Mutations in a minibinder against an Hpt domain-containing protein

The target is an Hpt domain-containing protein from Maridesulfovibrio sp.

Target sequence: MPVFSRIKVTVEPEIYELVPVFMESLSSELAIMANCAEDRDYELMREMLHSSKGAALTFGFTVYAAELEVLHQHTLDRAEDEIRIVLIKLRKLLDNCVFIPAS

Starting binder: DNYNFFEFILKNLKDKKDARELRRFLKEFWDRVAYLLKKKKGKGKGKKKIKREDIEKLKEDFEEFKEKMLKKVQ

Computed backbone of the complex, before any changes:
């Protein structure tokens, strides 16, 4: 973490205490999507990413939501290598973010 | 607690029913959160504060759902 810059995410203060729950849910959905990629089950992958995208937008994690849009397009193109690349980026975003409550 | 939830997901990802149940719960859960934020920013009699009770209920519902899903592993 100290070697890489953290992604600062500004979140509504009223839901800030839900950040641990939010992060747990994203991690779970990402794990399922990774297995979907191995099984080439792109339909289930798209179902999972839609849930993750909604939550990410609610918490202001817009860079994560943007990568989920890229993932969505790659599942439509069945672009296996590109899917793997985006899944790695998503994991890195989760591992390198910090949430700050808005003033 | 993240270990238990991840262990469940890793052991049961082949069951699409469970993955879809998780997705359905999370979609509805986050829609509730988004709705609370929307009502906070509403105008007139539609404006409501987000109460401590609302947040505690959300946390309880999430933990209850995790327990339900973890029991399916047993």
């Amino acid at each position: 973490m100290p070697v890489f810059s953290r992604i600062k995410v500004t979140v509504e203060p009223e839901i800030y205490e839900l950040v641990p729950v939010f992060m747990e849910s994203l991690s779970s959905e990402l794990a399922i999507m990774a297995n979907c990629a191995e099984d080439r089950d792109y339909e289930l992958m798209r179902e999972m990413l839609h849930s993750s995208k909604g939550a990410a937008l609610t918490f202001g994690f817009t860079v994560y939501a943007a990568e989920l849009e890229v993932l969505h397009q790659h599942t439509l193109d069945r672009a296996e290598d590109e899917i793997r690349i985006v899944l790695i980026k998503l994991r890195k975003l989760l591992d390198n973010c910090v949430f700050i409550p808005a003033s | 607690d993240n270990y238990n939830f991840f262990e469940f997901i890793l052991k049961n990802l082949k069951d699409k029913k469970d993955a879809r149940e998780l997705r359905r719960f999370l979609k509805e859960f986050w829609d509730r959160v988004a709705y609370l934020l929307k009502k906070k920013k509403g105008k007139g009699k539609g404006k409501k504060k987000i109460k401590r009770e609302d947040i505690e209920k959300l946390k309880e519902d999430f933990e209850e759902f995790k327990e339900k899903m973890l029991k399916k592993v047993q």

All structures here are computed, so every effect on binding is a prediction rather than a measurement.

The first mutant puts F5L and L37V into the starting binder, which serves as the initial template, and is predicted to be tolerated. Position 5 gives up only a glancing contact. In helix 2, the shorter valine still reaches target I15 but no longer E12. The template is unchanged.

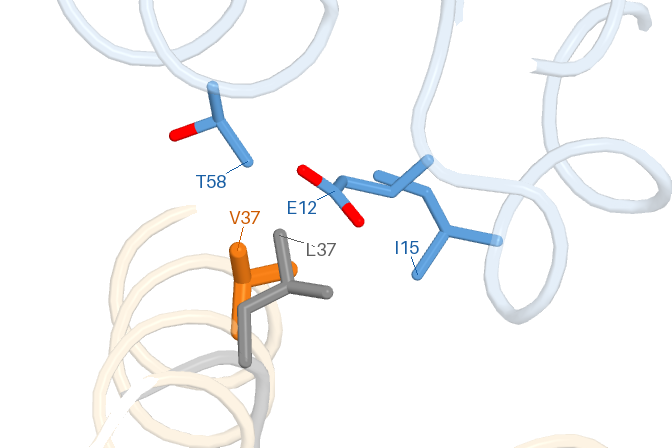
L37V with target E12, I15 and T58, showing the old side chain in gray, the new one in orange and target residues in blue. Throughout, dashed lines are the polar contacts of just the one model drawn; some don't hold up in repeat predictions, and the text doesn't count them.

K48R is about as likely to bind as the template, by the model. Neither lysine nor arginine holds a contact with the target from this loop, and the charge is conserved. The mutation is not kept.

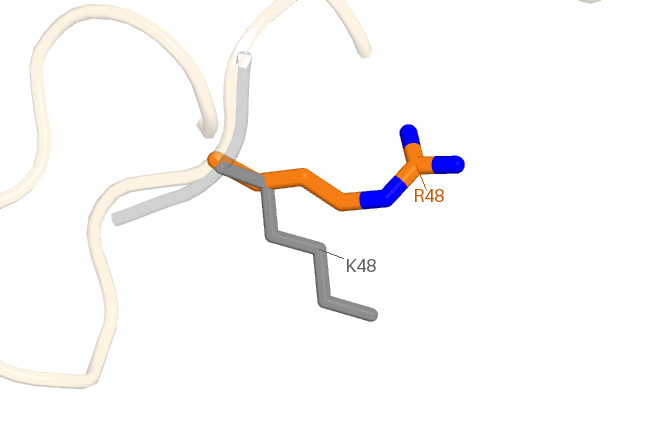
K48R, with no target residue near enough to draw.

L10G is predicted to be advantageous. The helix 1 leucine has no lasting target contact, whereas the backbones of binder G10 and K11 both hydrogen-bond to target N35. Binder F6 also gains contact with target S25, and binder E7 with target S27. Removing the side chain probably lets helix 1 settle closer. This mutant becomes the template.

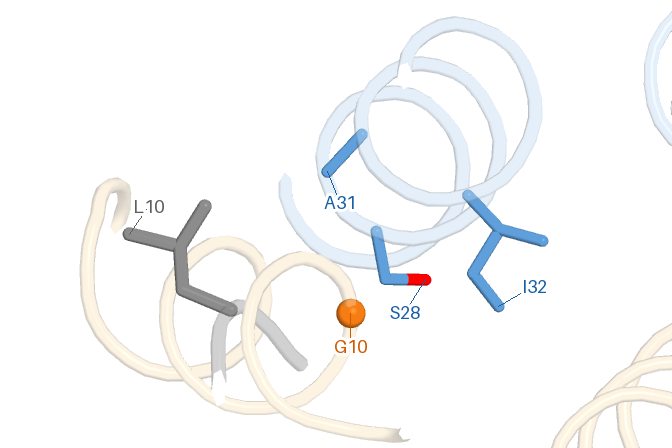
L10G with target S28, A31 and I32, the old binder overlaid on the new pose.

G10N, L26S and L58V together are predicted to be severely damaging. Both backbone hydrogen bonds to target N35 disappear, as does the salt bridge from binder E7 to target R91. In helix 2, serine replaces the leucine's packing against target S25 and E29 with hydrogen bonds, while binder V58 meets target L18. Crowding at position 10 and lost bulk at 26 are both plausible causes. None is kept.

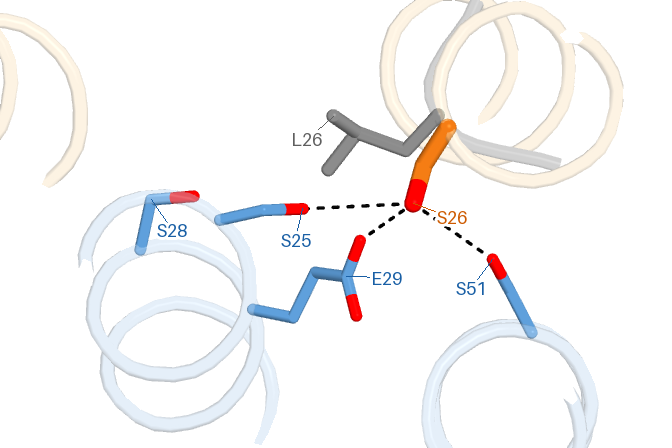
L26S with target S25, S28, E29 and S51.

The K11D and R23H mutant is less likely to bind, by the model, and is dropped. Histidine preserves the contacts with target E47 and M48 and adds a hydrogen bond to the E47 backbone. Aspartate, however, loses target A31 and N35, and binder E7 lets go of target S27 and R91. These losses suggest that the trouble lies in helix 1.

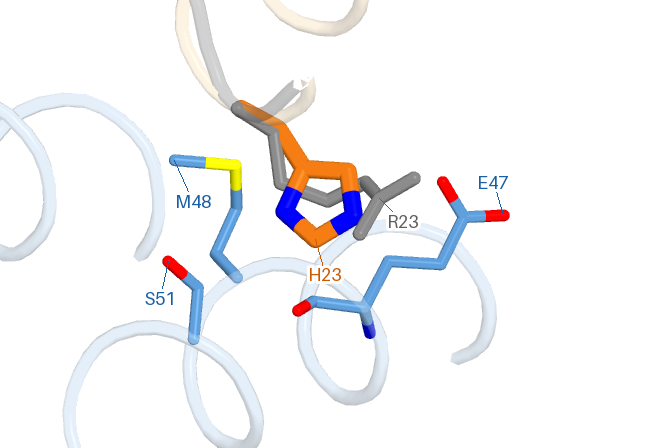
R23H with target E47, M48 and S51.

Combining F5E, A19K and K27E makes the design more likely to bind, by the model. In helix 2, K19 keeps the alanine's contact with target I32 and extends to L44, as lysine's long hydrocarbon stem allows. Binder positions 5 and 27 have little or no contact before or after, while binder F6 gains a backbone hydrogen bond to target S28. No mutation can be credited alone, and all three enter the template.

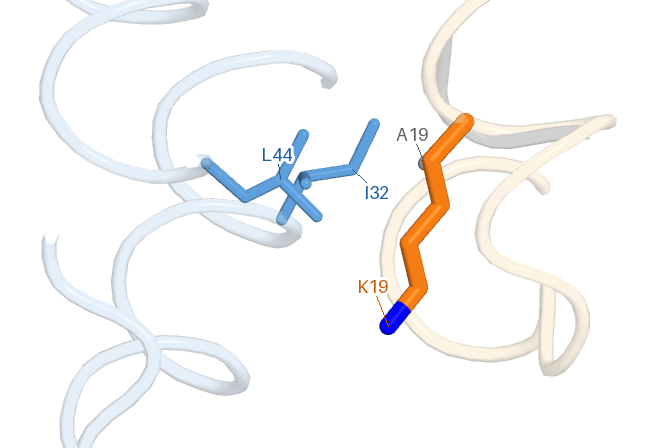
A19K with target I32 and L44.

F6M, L37M and K66I are predicted to be tolerated. Binder M6 still lies against target E24 and S28, though not S25, and binder M37 covers target E12 and I15 as leucine does. Position 66 in helix 3 loses its salt bridge to target E24, which suggests that this pairing is dispensable. The template stands.

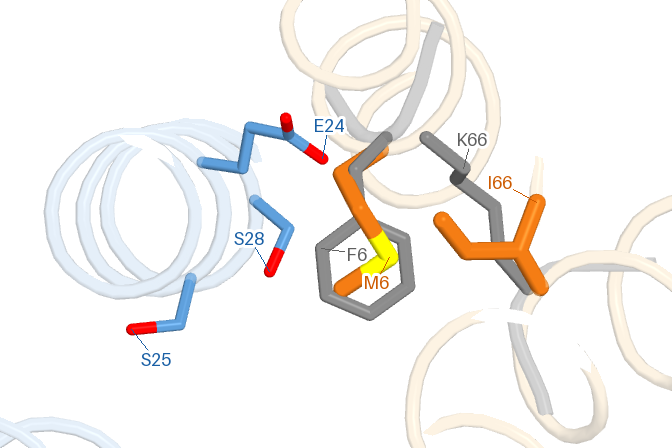
F6M and K66I with target E24, S25 and S28.

With F6Y and G10M, the design is far less likely to bind, by the model. Tyrosine keeps target E24 and S28 but loses S25. Methionine presses against target S28 and I32, replacing the backbone hydrogen bond that glycine makes to S28 in this template, and binder K11 loses target A31 and N35. A side chain at position 10 again seems to displace helix 1, although the tyrosine may contribute. Both are discarded.

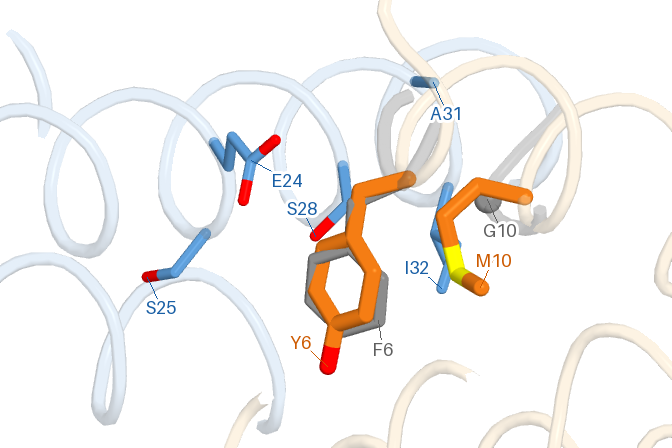
F6Y and G10M with target E24, S25, S28, A31 and I32.

The mutant carrying Y3F, E7D and I55S is predicted to be damaging and is set aside. Position 3 loses only a faint contact, and binder D7 retains target S27 and the salt bridge to R91. In helix 3, serine hydrogen-bonds to target E17 but gives up the isoleucine's packing against E17 and L18. That lost nonpolar contact is the likeliest cost.

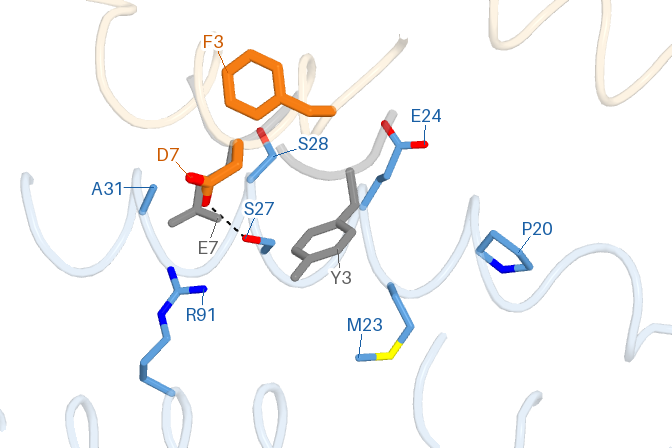
E7D and Y3F with target residues including E24, S27 and R91.

W30I is predicted to be tolerated. The helix 2 tryptophan spans target V21, F22, S25, A55 and F59 and hydrogen-bonds to S25. Isoleucine reaches only A55, T58 and F59, but binder V33 gains target T58 and F59 while leaving L18, which may compensate. The template keeps tryptophan.

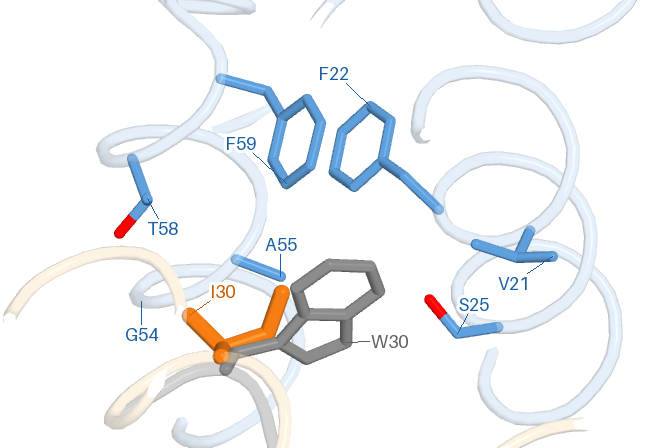
W30I with target V21, F22, S25, A55, T58 and F59.

W30F paired with K40A is predicted to be advantageous. Phenylalanine covers the same largely hydrophobic patch as tryptophan, without the hydrogen bond, and binder V33 picks up target F59. Further along helix 2, alanine gives up the salt bridge to target E14. The smaller ring may fit better, but the two effects cannot be separated. Both join the template.

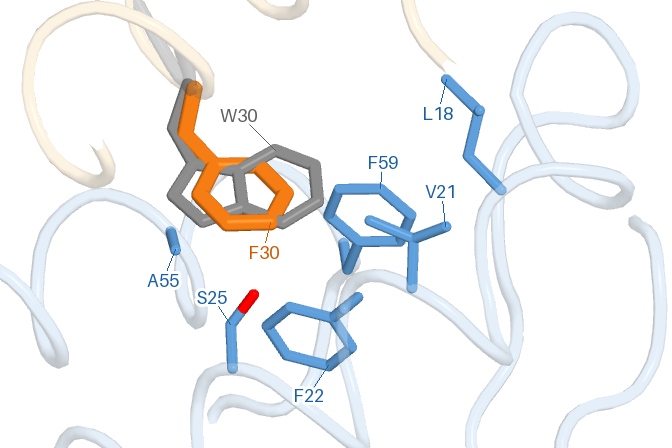
W30F with target L18, V21, F22, S25, A55 and F59.

N4T with K48R leaves the design no more or less likely to bind, by the model. The loop asparagine only grazes target E24 and S27, and threonine makes no stable contact. Position 48 stays off the interface, and binder R52 loses its salt bridge to target E17 at no evident cost. Neither mutation is retained.

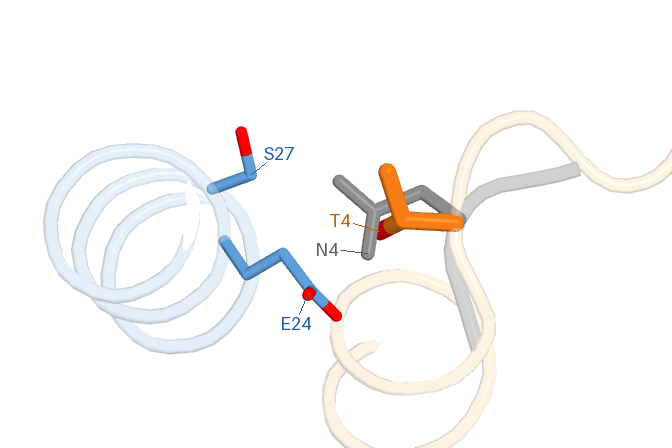
N4T with target E24 and S27.

K48R with L70G is predicted to be neutral. Neither the loop position nor position 70 in helix 3 engages the target, before or after, which may be why this leucine-to-glycine swap lacks the effect of L10G. The template stays as it is.

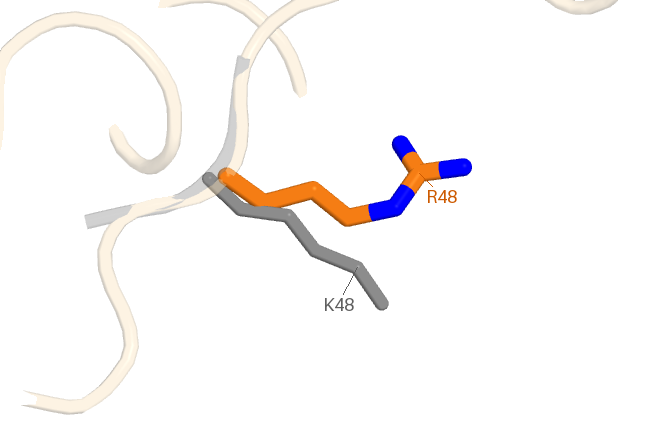
K48R, with no target residue within drawing range.

F6L and K11M are predicted to be tolerated but are not carried forward. Leucine stays against target E24 and S28. Methionine reproduces the lysine's contact with target A31 and its backbone hydrogen bond to N35, so position 11 appears not to need a positive charge.

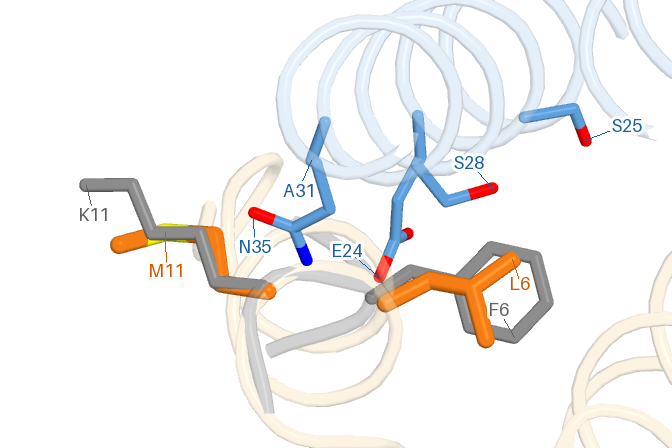
F6L and K11M with target E24, S25, S28, A31 and N35.

E7Q, L22D and I50L make a mutant that is less likely to bind, by the model. Neutral glutamine cannot form the salt bridge to target R91. In helix 2, aspartate puts a negative charge against the target's nonpolar I32 and close to its acidic E29. The loop leucine at 50 rests on target E14. Either of the first two mutations could explain the result, and all three are dropped.

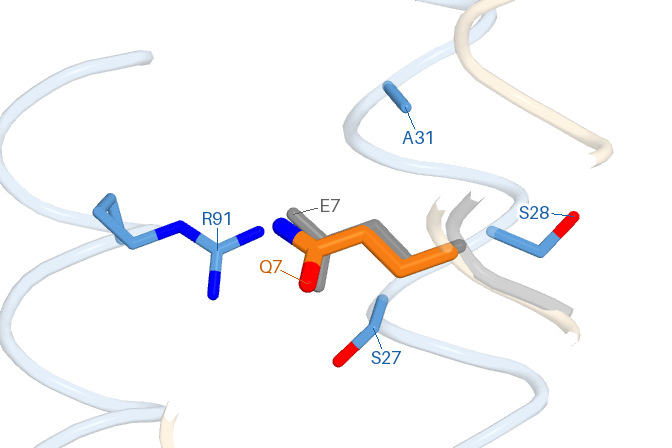
E7Q with target S27, S28, A31 and R91.

The combination of K19I, R20Y and F62H is predicted to be tolerated. Isoleucine holds target I32 and L44, consistent with lysine serving mainly through its stem. Tyrosine lies on target L44 and E47 without the arginine's salt bridge, and binder R23 now pairs with E47. In helix 3, histidine keeps target V21 and trades contact with E24 for a hydrogen bond to S25. The template does not change.

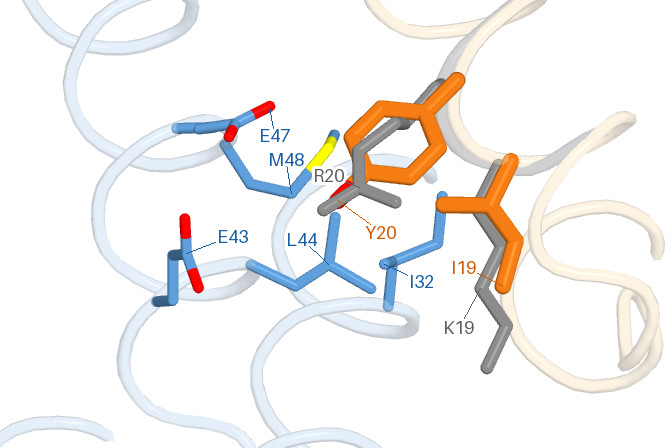
K19I and R20Y with target I32, E43, L44, E47 and M48.

F6L alone is about as likely to bind as the template, by the model. Leucine retains target E24 and S28 and loses S25, and its backbone hydrogen bond moves from S28 to E24. An aromatic ring seems unnecessary here, though the template keeps it.

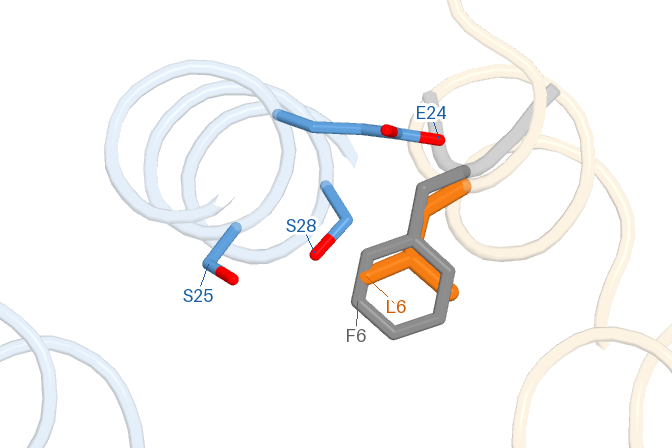
F6L with target E24, S25 and S28.

D15S is predicted to be neutral and is not adopted. This loop position makes no sustained contact with the target as either aspartate or serine.

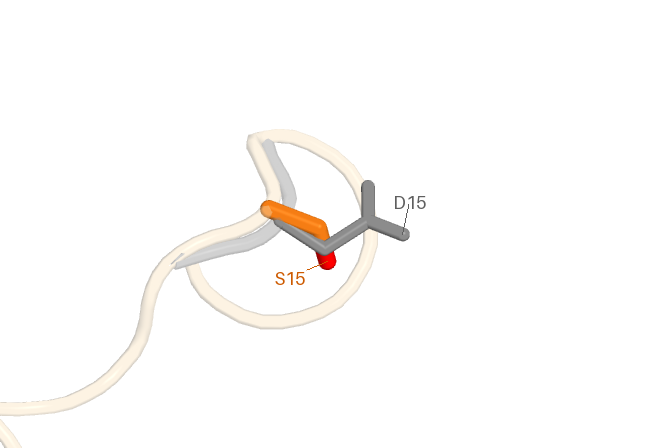
D15S, with no target residue close enough to show.

The best design overall carries F5E, L10G, A19K, K27E, W30F and K40A. It is far more likely to bind than the starting binder, by the model, and its interface is predicted with confidence.

Final binder: DNYNEFEFIGKNLKDKKDKRELRRFLEEFFDRVAYLLKKAKGKGKGKKKIKREDIEKLKEDFEEFKEKMLKKVQ

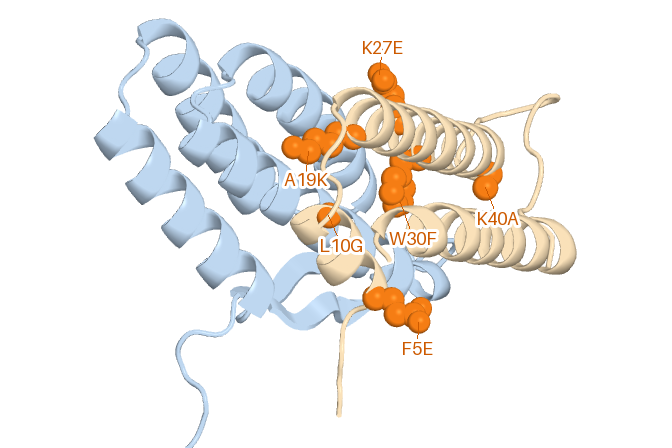
The final complex, with the target in pale blue, the binder in pale orange and side chains that differ from the start as orange spheres.

Against this target, the predictions favor a nonpolar face on binder helix 2. F30 sits on the patch around target V21, F22, A55 and F59, supported by binder L22, L26, F29, V33 and L37, with I55 and F62 contributing from helix 3. Position 19 suits a side chain that reaches both I32 and L44 of the target. In helix 1, the predictions favor glycine at 10, apparently so that the backbone of residue 11 can meet target N35, and accept phenylalanine, leucine or methionine at 6.

Around this core, basic binder residues pair with target E12, E14, E17, E24, D41 and E47, and binder E7 pairs with target R91, although several salt bridges can be lost without predicted harm. The changes to avoid, inferred largely from combined mutations, are a larger residue at binder position 10, serine at 26 or 55, and aspartate at 11 or 22.